The surface this nanobody covers on its target, a bacterial DUF3837 domain-containing protein, is built from helices and their adjoining loops. It mixes acidic side chains with exposed tyrosine, methionine and tryptophan. All structures and binding effects described here come from computation rather than measurement.

Target sequence: MAVQDDHMIRNIQDVGRLIAKLLLHEQQPNYKLPEKEADYTEADRLFATIMKLAEEGKINEAENELYMGMVEDDVDYLELALTFYLYLNDMDGDFLDDNGYSREEVLEGMKDLASDWGVTGLEAF

Starting binder sequence: DVQLVESGGGLVQAGGSLRLSCAASGFTYSDGLMYWGRQAPGKGREWVSGIYLGSGRTAYASSVKGRFTISRDNAKNTLYLQMNNLKPEDTALYYCARRVAIEPGTVKSYWGQGTQVTVSS

This is the structural model for those sequences.
């Protein structure tokens, strides 16, 4: 259990860094909101929404909102999605489980996101 | 060429059921995202349900969760939407779509023409 979870935590981090390097030309994803809400873009509003839902334990709802709001060919949405999944990966496994989610689902979500954006070969993670 | 052809729509009374089909061709039915969307008269498009063909992982809009079930038959290259306990609010043109990377970092969407679902009181 703990050894499996530690391995999966590292795998998710590695997948996130790989996608950021390949498609964002960054060492790691780092989406940040503007200080003023008046400056929010559509992507900023989506990010704020999904992060709030996740903080409230509504993790499945947050993930569904991400899917509904993601804009094709806009890498800001890729970066916010990666940041969101890495945020979920920082949560305790018990917290995820208590809220109808799992560490395995974080990894599956990251792999699906990678595939959706054209990164292949992640089956072994 | 990618083609997506929906069928199975029609007129149904509230509380009834329909099963939509989306026949897909022109690509390998093993990867990527397939989903159902809908557009009610005078409204924007609404995402309904999706499935990743590789992992089989599904997602649903909150308005349909528990009533609708997305599924696929990879051998027939066909996506399904089972719609139960239909409500007048579900009245819309239902279309299937595919979202796929055409190269790393470049994503393209394909759409069917849709099939009409009308739910009467």
């Amino acid at each position: 259990m703990a050894v499996q979870d530690d391995h999966m935590i590292r795998n998710i981090q590695d997948v996130g860094r790989l996608i950021a390097k390949l498609l964002l030309h960054e060492q790691q994803p780092n989406y940040k909101l503007p200080e003023k809400e008046a400056d929010y873009t559509e992507a900023d509003r989506l990010f704020a929404t999904i992060m709030k839902l996740a903080e409230e334990g509504k993790i499945n709802e947050a993930e569904n909102e991400l899917y509904m709001g993601m804009v094709e060919d806009d890498v800001d949405y890729l970066e916010l999605a990666l940041t969101f999944y890495l945020y979920l990966n920082d949560m305790d496994g018990d917290f995820l489980d208590d809220n109808g989610y799992s560490r395995e689902e974080v990894l599956e979500g990251m792999k699906d996101l990678a595939s959706d954006w054209g990164v292949t070969g992640l089956e072994a993670f | 060429d990618v083609q997506l052809v929906e069928s199975g729509g029609g007129l149904v009374q509230a509380g009834g059921s329909l099963r939509l089909s989306c026949a897909a061709s022109g690509f390998t039915y093993s990867d990527g995202l397939m989903y159902w969307g809908r557009q009610a008269p005078g409204k924007g498009r609404e995402w309904v349900s999706g499935i990743y063909l590789g992992s089989g992982r599904t997602a649903y809009a909150s308005s349909v969760k528990g009533r609708f079930t997305i599924s696929r038959d990879n051998a027939k290259n066909t996506l399904y939407l089972q719609m139960n306990n239909l409500k007048p609010e579900d009245t819309a043109l239902y279309y299937c779509a595919r979202r796929v990377a055409i190269e790393p970092g470049t994503v393209k969407s394909y759409w069917g023409q849709g099939t009409q679902v009308t739910v009467s009181s």

Residues are numbered sequentially along each chain, not by an antibody scheme. At the start, the binder's CDR2 loop meets target Glu63, Tyr67 and Asp112, while CDR3 meets target Glu72, Asp116 and Trp117. Each round alters the parent sequence, the best design up to that point, and is judged against it.

## Round 1: S55I+R57Y

Binder Ser55 hydrogen-bonds to target Asp112. Binder Arg57 forms salt bridges with target Glu63 and Asp112, hydrogen-bonds to Tyr67 and rests against Glu108. When you put S55I+R57Y into the binder, predicted affinity falls, and the parent sequence stands.

No reliable pose emerges. Removing a hydroxyl and a positive charge from an acidic patch is the likely cost, though the two effects cannot be separated.

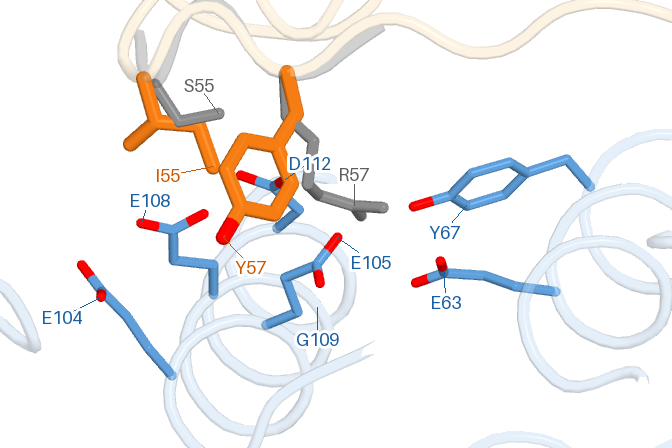
S55I+R57Y laid onto the parent pose near target Glu63 and Asp112, with old side chains gray, new ones orange and target residues blue. The close-ups each come from a single predicted structure, whose polar contacts are dashed; the text follows the consensus of the predictions, so the two can differ.

## Round 2: Y52F+V107L

Binder Tyr52 lies against target Tyr67 and Asp112. Binder Val107 touches target Glu72 and Trp117, and its backbone hydrogen-bonds to Asp73. When Y52F+V107L is applied, binding is expected to strengthen, and both substitutions are carried forward.

Phe52 keeps the ring's contacts and adds target Asp116, while binder Arg99 now touches target Glu72. Leu107 keeps valine's packing partners, although the backbone bonds from binder positions 107 and 109 to target Asp73 and Glu72 disappear. Better packing may outweigh these losses, but neither substitution can be credited alone.

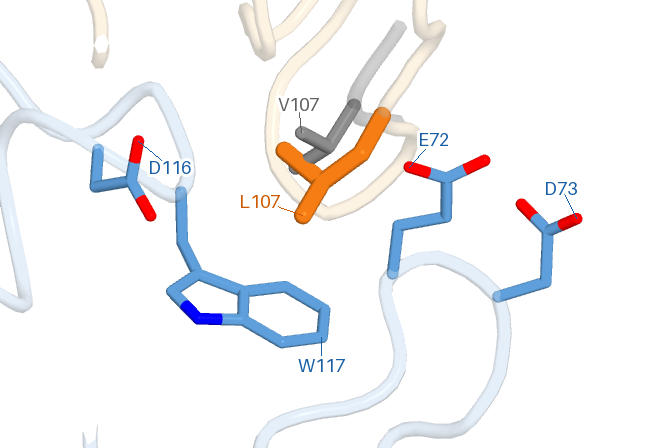
V107L beside target Glu72, Asp73, Asp116 and Trp117.

## Round 3: L107Y

Binder Leu107, in CDR3, sits against target Glu72 and Trp117. If L107Y were made, predicted binding would be compromised, so leucine stays.

The variant cannot be placed with confidence. A long, rigid aromatic side chain may not fit a space that accommodates valine or leucine.

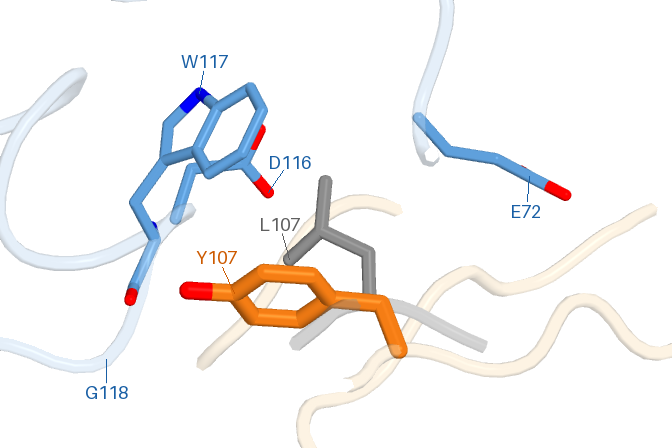
L107Y laid onto the parent pose near target Glu72, Asp116 and Trp117.

## Round 4: F52V+G105M

Binder Phe52 contacts target Tyr67, Asp112 and Asp116, and binder Gly105 shares a backbone-to-backbone hydrogen bond with target Trp117. With F52V+G105M in the binder, computed affinity falls sharply, and the pair is dropped.

The bound geometry is uncertain. Valine offers less packing surface than a ring, and methionine may disturb a loop shape that glycine permits. Either or both could be responsible.

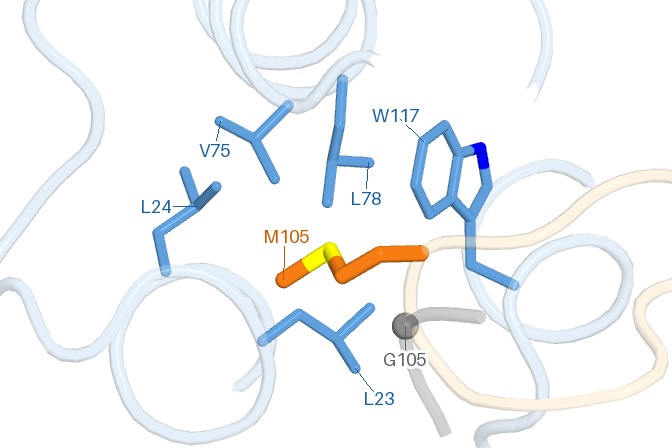
G105M with target Leu23, Leu24, Val75, Leu78 and Trp117.

## Round 5: A59N

Binder Ala59, in CDR2, only grazes target Asn64 and Tyr67. When A59N is applied, modelled binding strengthens, and the substitution joins the parent sequence.

Asn59 itself merely brushes target Asn64. Elsewhere, binder Trp47 gains contact with that residue, and binder Arg99 trades its contact with target Glu72 for a hydrogen bond to the backbone of target Tyr67. Binder Arg57 loses its bond to the same tyrosine. The benefit may come from a small resettling of the interface.

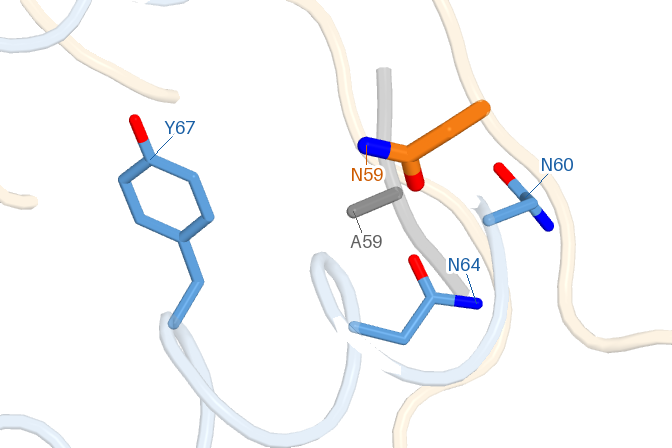
A59N near target Asn60, Asn64 and Tyr67.

## Round 6: R99F+A101Y

Binder Arg99 hydrogen-bonds to the backbone of target Tyr67. Binder Ala101 touches target Trp117 and pairs its backbone with that of Asp116. If R99F+A101Y were made, binding is predicted to suffer severely, so neither is kept.

No dependable pose is available to explain this. The pair removes a positive hydrogen-bond donor from an acidic neighborhood and adds bulky rings to CDR3, and either change could hurt.

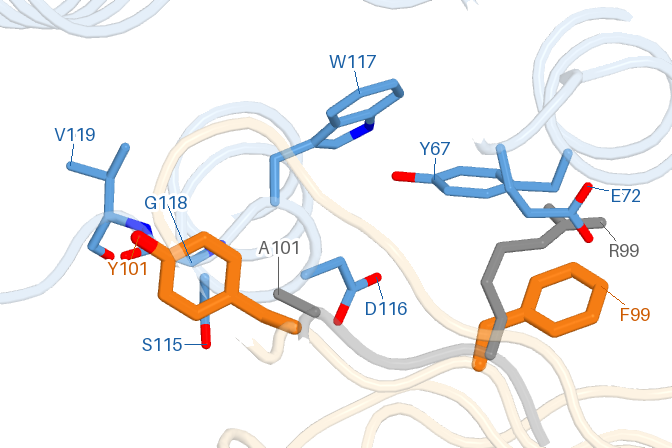
R99F+A101Y laid onto the parent pose near target Tyr67, Asp116 and Trp117.

## Round 7: P104I

Binder Pro104, in CDR3, makes glancing contact with target Leu23, Trp117 and Gly118. When you put P104I into the binder, predicted affinity roughly holds, and the parent sequence keeps proline.

Ile104 settles against target Leu23 and Val119. This hydrophobic contact brings no clear benefit, perhaps because it is offset by losing proline's rigidity.

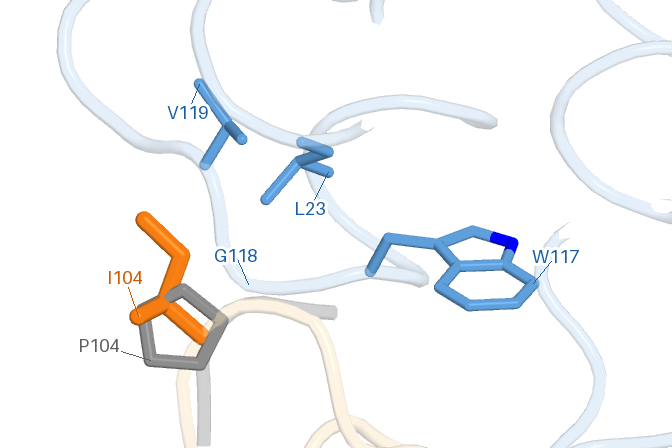
P104I beside target Leu23, Trp117, Gly118 and Val119.

## Round 8: L33Y

Binder Leu33, in CDR1, leans on target Tyr67. When L33Y is applied, binding is expected to weaken, and leucine is retained.

Tyr33 only skims target Tyr67 and Asp116. Binder Trp47 also loses its contact with target Tyr67, although binder Arg57 gains one with target Glu108. The larger side chain seems to loosen the packing around the target's tyrosine.

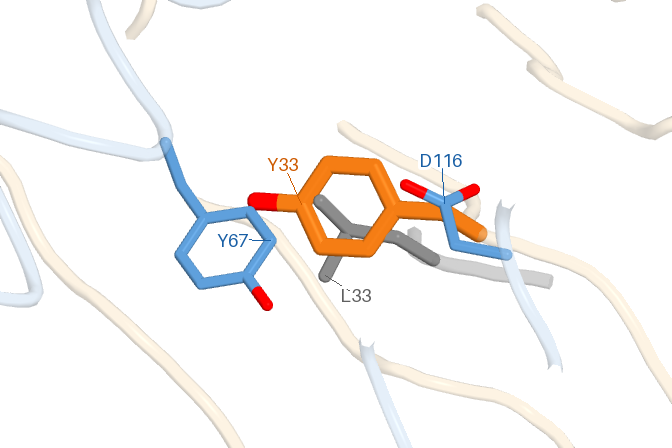
L33Y near target Tyr67 and Asp116.

## Round 9: F52M

In the current parent sequence, binder Phe52 rests on target Tyr67 and Asp112. If F52M were made, modelled binding would be impaired, so phenylalanine stays.

Met52 touches target Asp112 and Asp116 but leaves Tyr67, while binder Arg57 picks up target Glu108. A flexible chain is probably a poor replacement for contact between aromatic rings.

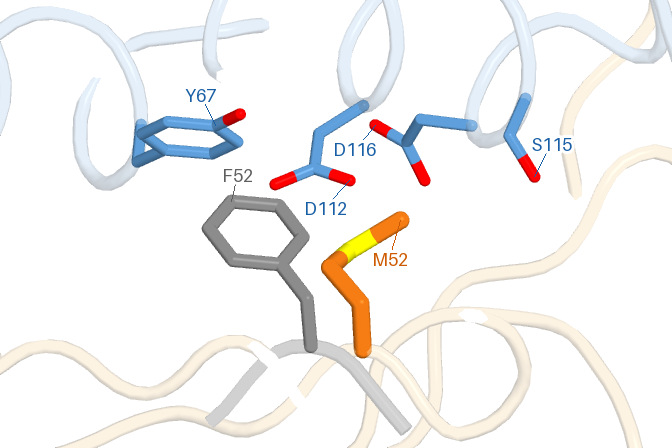
F52M among target Tyr67, Asp112, Ser115 and Asp116.

## Round 10: S109D

Binder Ser109, in CDR3, touches target Glu72 and hydrogen-bonds to it. With S109D in the binder, predicted affinity drops steeply, and serine is kept.

Asp109 still contacts the glutamate and bonds to it through the backbone, but the carboxylates now lie close together. Replacing a hydroxyl donor with a repelling charge is the likely cause.

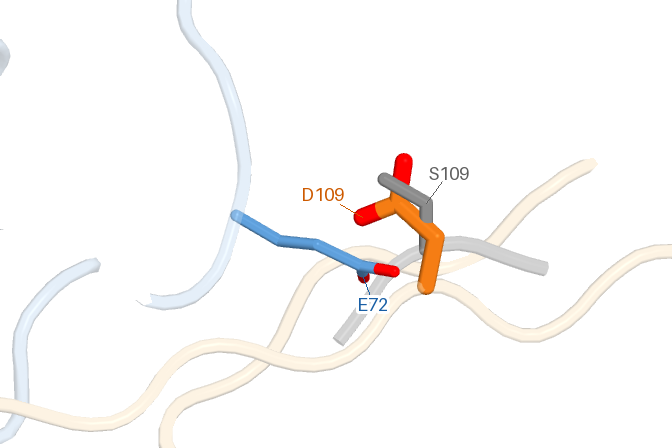
S109D beside target Glu72.

## Round 11: F52L

Binder Phe52 still spans target Tyr67 and Asp112. When F52L is applied, computed binding weakens, and the parent sequence is unchanged.

Leu52 reaches only target Asp112, and binder Trp47 loses contact with target Asn64. Like methionine, leucine gives up target Tyr67, suggesting that this position needs an aromatic ring's shape as well as hydrophobicity.

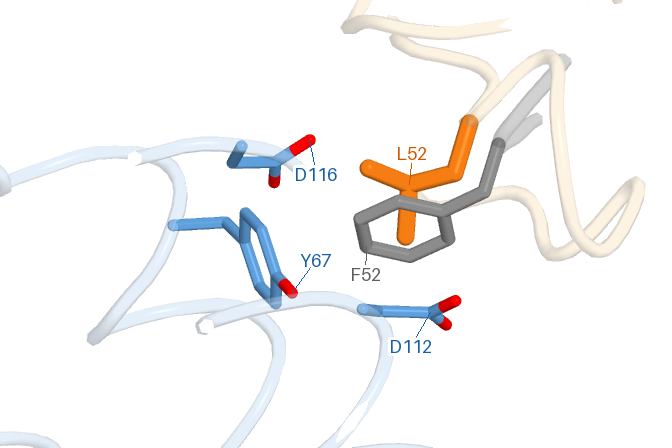
F52L near target Tyr67, Asp112 and Asp116.

## Round 12: L107N

Binder Leu107 lies against target Glu72 and Trp117 without hydrogen bonding. If L107N were made, predicted binding would be greatly improved, and asparagine enters the parent sequence.

Asn107 keeps both packing partners. It also hydrogen-bonds to the backbones of target Asp73 and Asp116 and to the Asp116 side chain, while its own backbone bonds to Asp73. An amide near leucine's size probably satisfies polar groups that valine and leucine side chains cannot, without tyrosine's bulk.

Elsewhere, binder Trp47 and Asn59 gain hydrogen bonds to target Asn64 as binder Tyr60 loses its own. Binder Arg99 shifts its bond from the backbone of target Tyr67 to that of Met70, and binder Ala101 eases away from target Trp117.

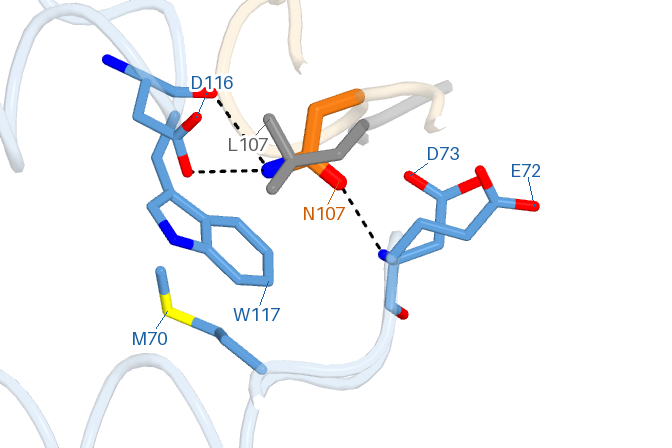
L107N among target Met70, Glu72, Asp73, Asp116 and Trp117.

## Round 13: A101Y

Binder Ala101 now only brushes the target stretch from Ser115 to Gly118. When you put A101Y into the binder, predicted affinity falls heavily, and alanine stays.

Tyr101 finds no lasting partner on the target. Alanine's light contact may reflect a space too narrow for a ring, so this substitution could also have contributed to the loss in round 6.

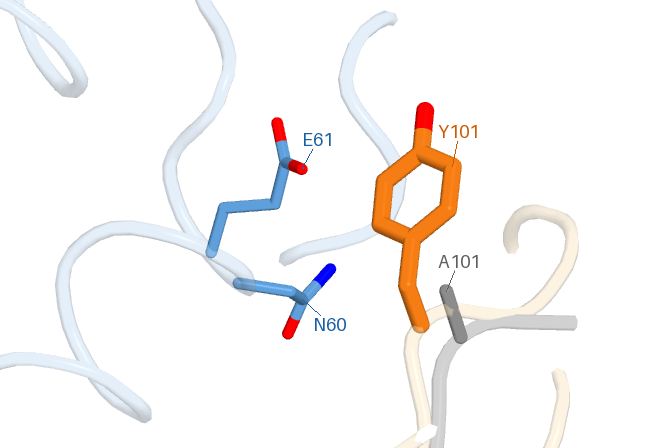
A101Y with target Asn60 and Glu61, the parent binder laid onto the new pose.

## Round 14: S55G+A101Y

Binder Ser55 hydrogen-bonds to target Asp112, while binder Ala101 lightly borders target Ser115 to Gly118. When S55G+A101Y is applied, binding is expected to weaken greatly, and both are discarded.

The binder adopts a different pose, with Tyr101 against target Asn60 and Gly55 making no consistent contact. Since A101Y alone is very costly, the result says little about glycine's own effect.

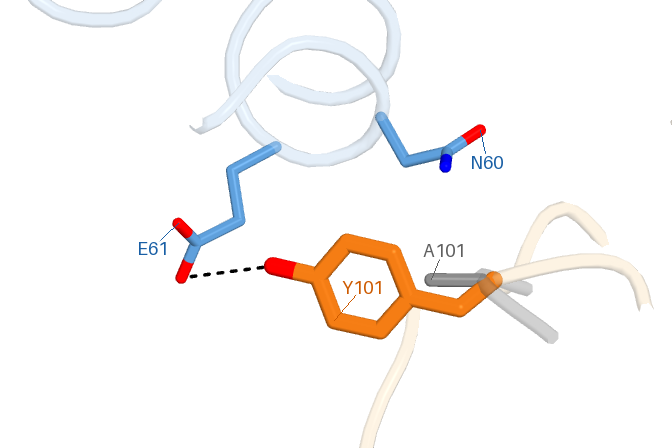
A101Y from the paired substitution with target Asn60 and Glu61, the parent binder laid onto the new pose.

## Round 15: K108M

Binder Lys108, in CDR3, has only marginal contact with target Glu72. If K108M were made, modelled binding would be badly compromised, so lysine remains.

Met108 has no stable target contact. Binder Arg99 loses its salt bridge to target Asp116, and binder Asn107 loses its bonds to target Asp73. Lysine's own contacts do not explain so large an effect, but it may support the loop's shape or attract the acidic surface from a distance.

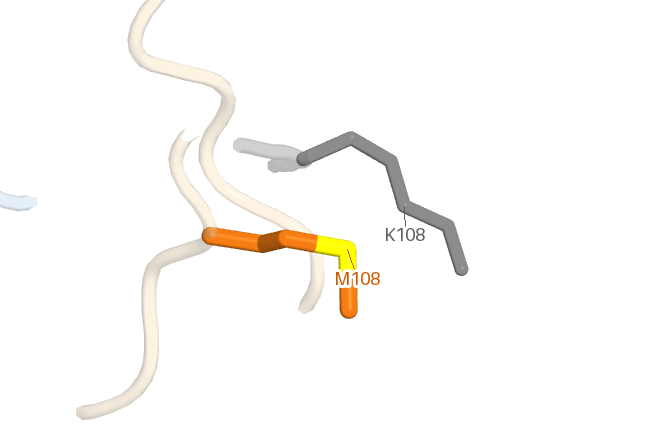
K108M with the parent binder laid onto the new pose and no target residue close enough to draw.

## The resulting interface

The best design overall comes from round 12. It differs from the start by Y52F+A59N+V107N and is predicted to bind far better.

Final binder sequence: DVQLVESGGGLVQAGGSLRLSCAASGFTYSDGLMYWGRQAPGKGREWVSGIFLGSGRTNYASSVKGRFTISRDNAKNTLYLQMNNLKPEDTALYYCARRVAIEPGTNKSYWGQGTQVTVSS

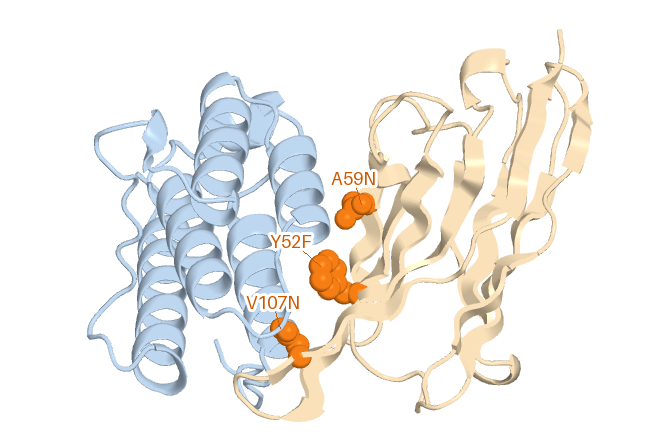
The whole final complex, with the target pale blue, the binder pale orange and side chains that differ from the start as orange spheres.

The predictions favor a binder that surrounds target Tyr67 and Met68 with well-fitted packing from Leu33, Tyr35, framework Trp47 and an aromatic ring at position 52. Beside this cluster, binder Trp47 and Asn59 offer hydrogen bonds to target Asn64.

The acidic regions favor donors and positive charges: binder Ser55 and Arg57 at target Asp112, Arg57 also at target Glu63, Arg99 at target Asp116, and Ser109 at target Glu72, with Lys108 retained nearby. Binder position 107 does best with a compact amide linking target Asp73 and Asp116, while binder Gly105 pairs with the backbone of target Trp117.

In the binder, the predictions disfavor tyrosine at positions 33, 101 and 107, a nonaromatic side chain at 52, a negative charge at 109, and hydrophobic replacements for Lys108 or the Ser55 and Arg57 pair. Light contact is a poor guide to tolerance, since position 104 accepts isoleucine while the substitutions tried at 101 and 108 carry large predicted costs.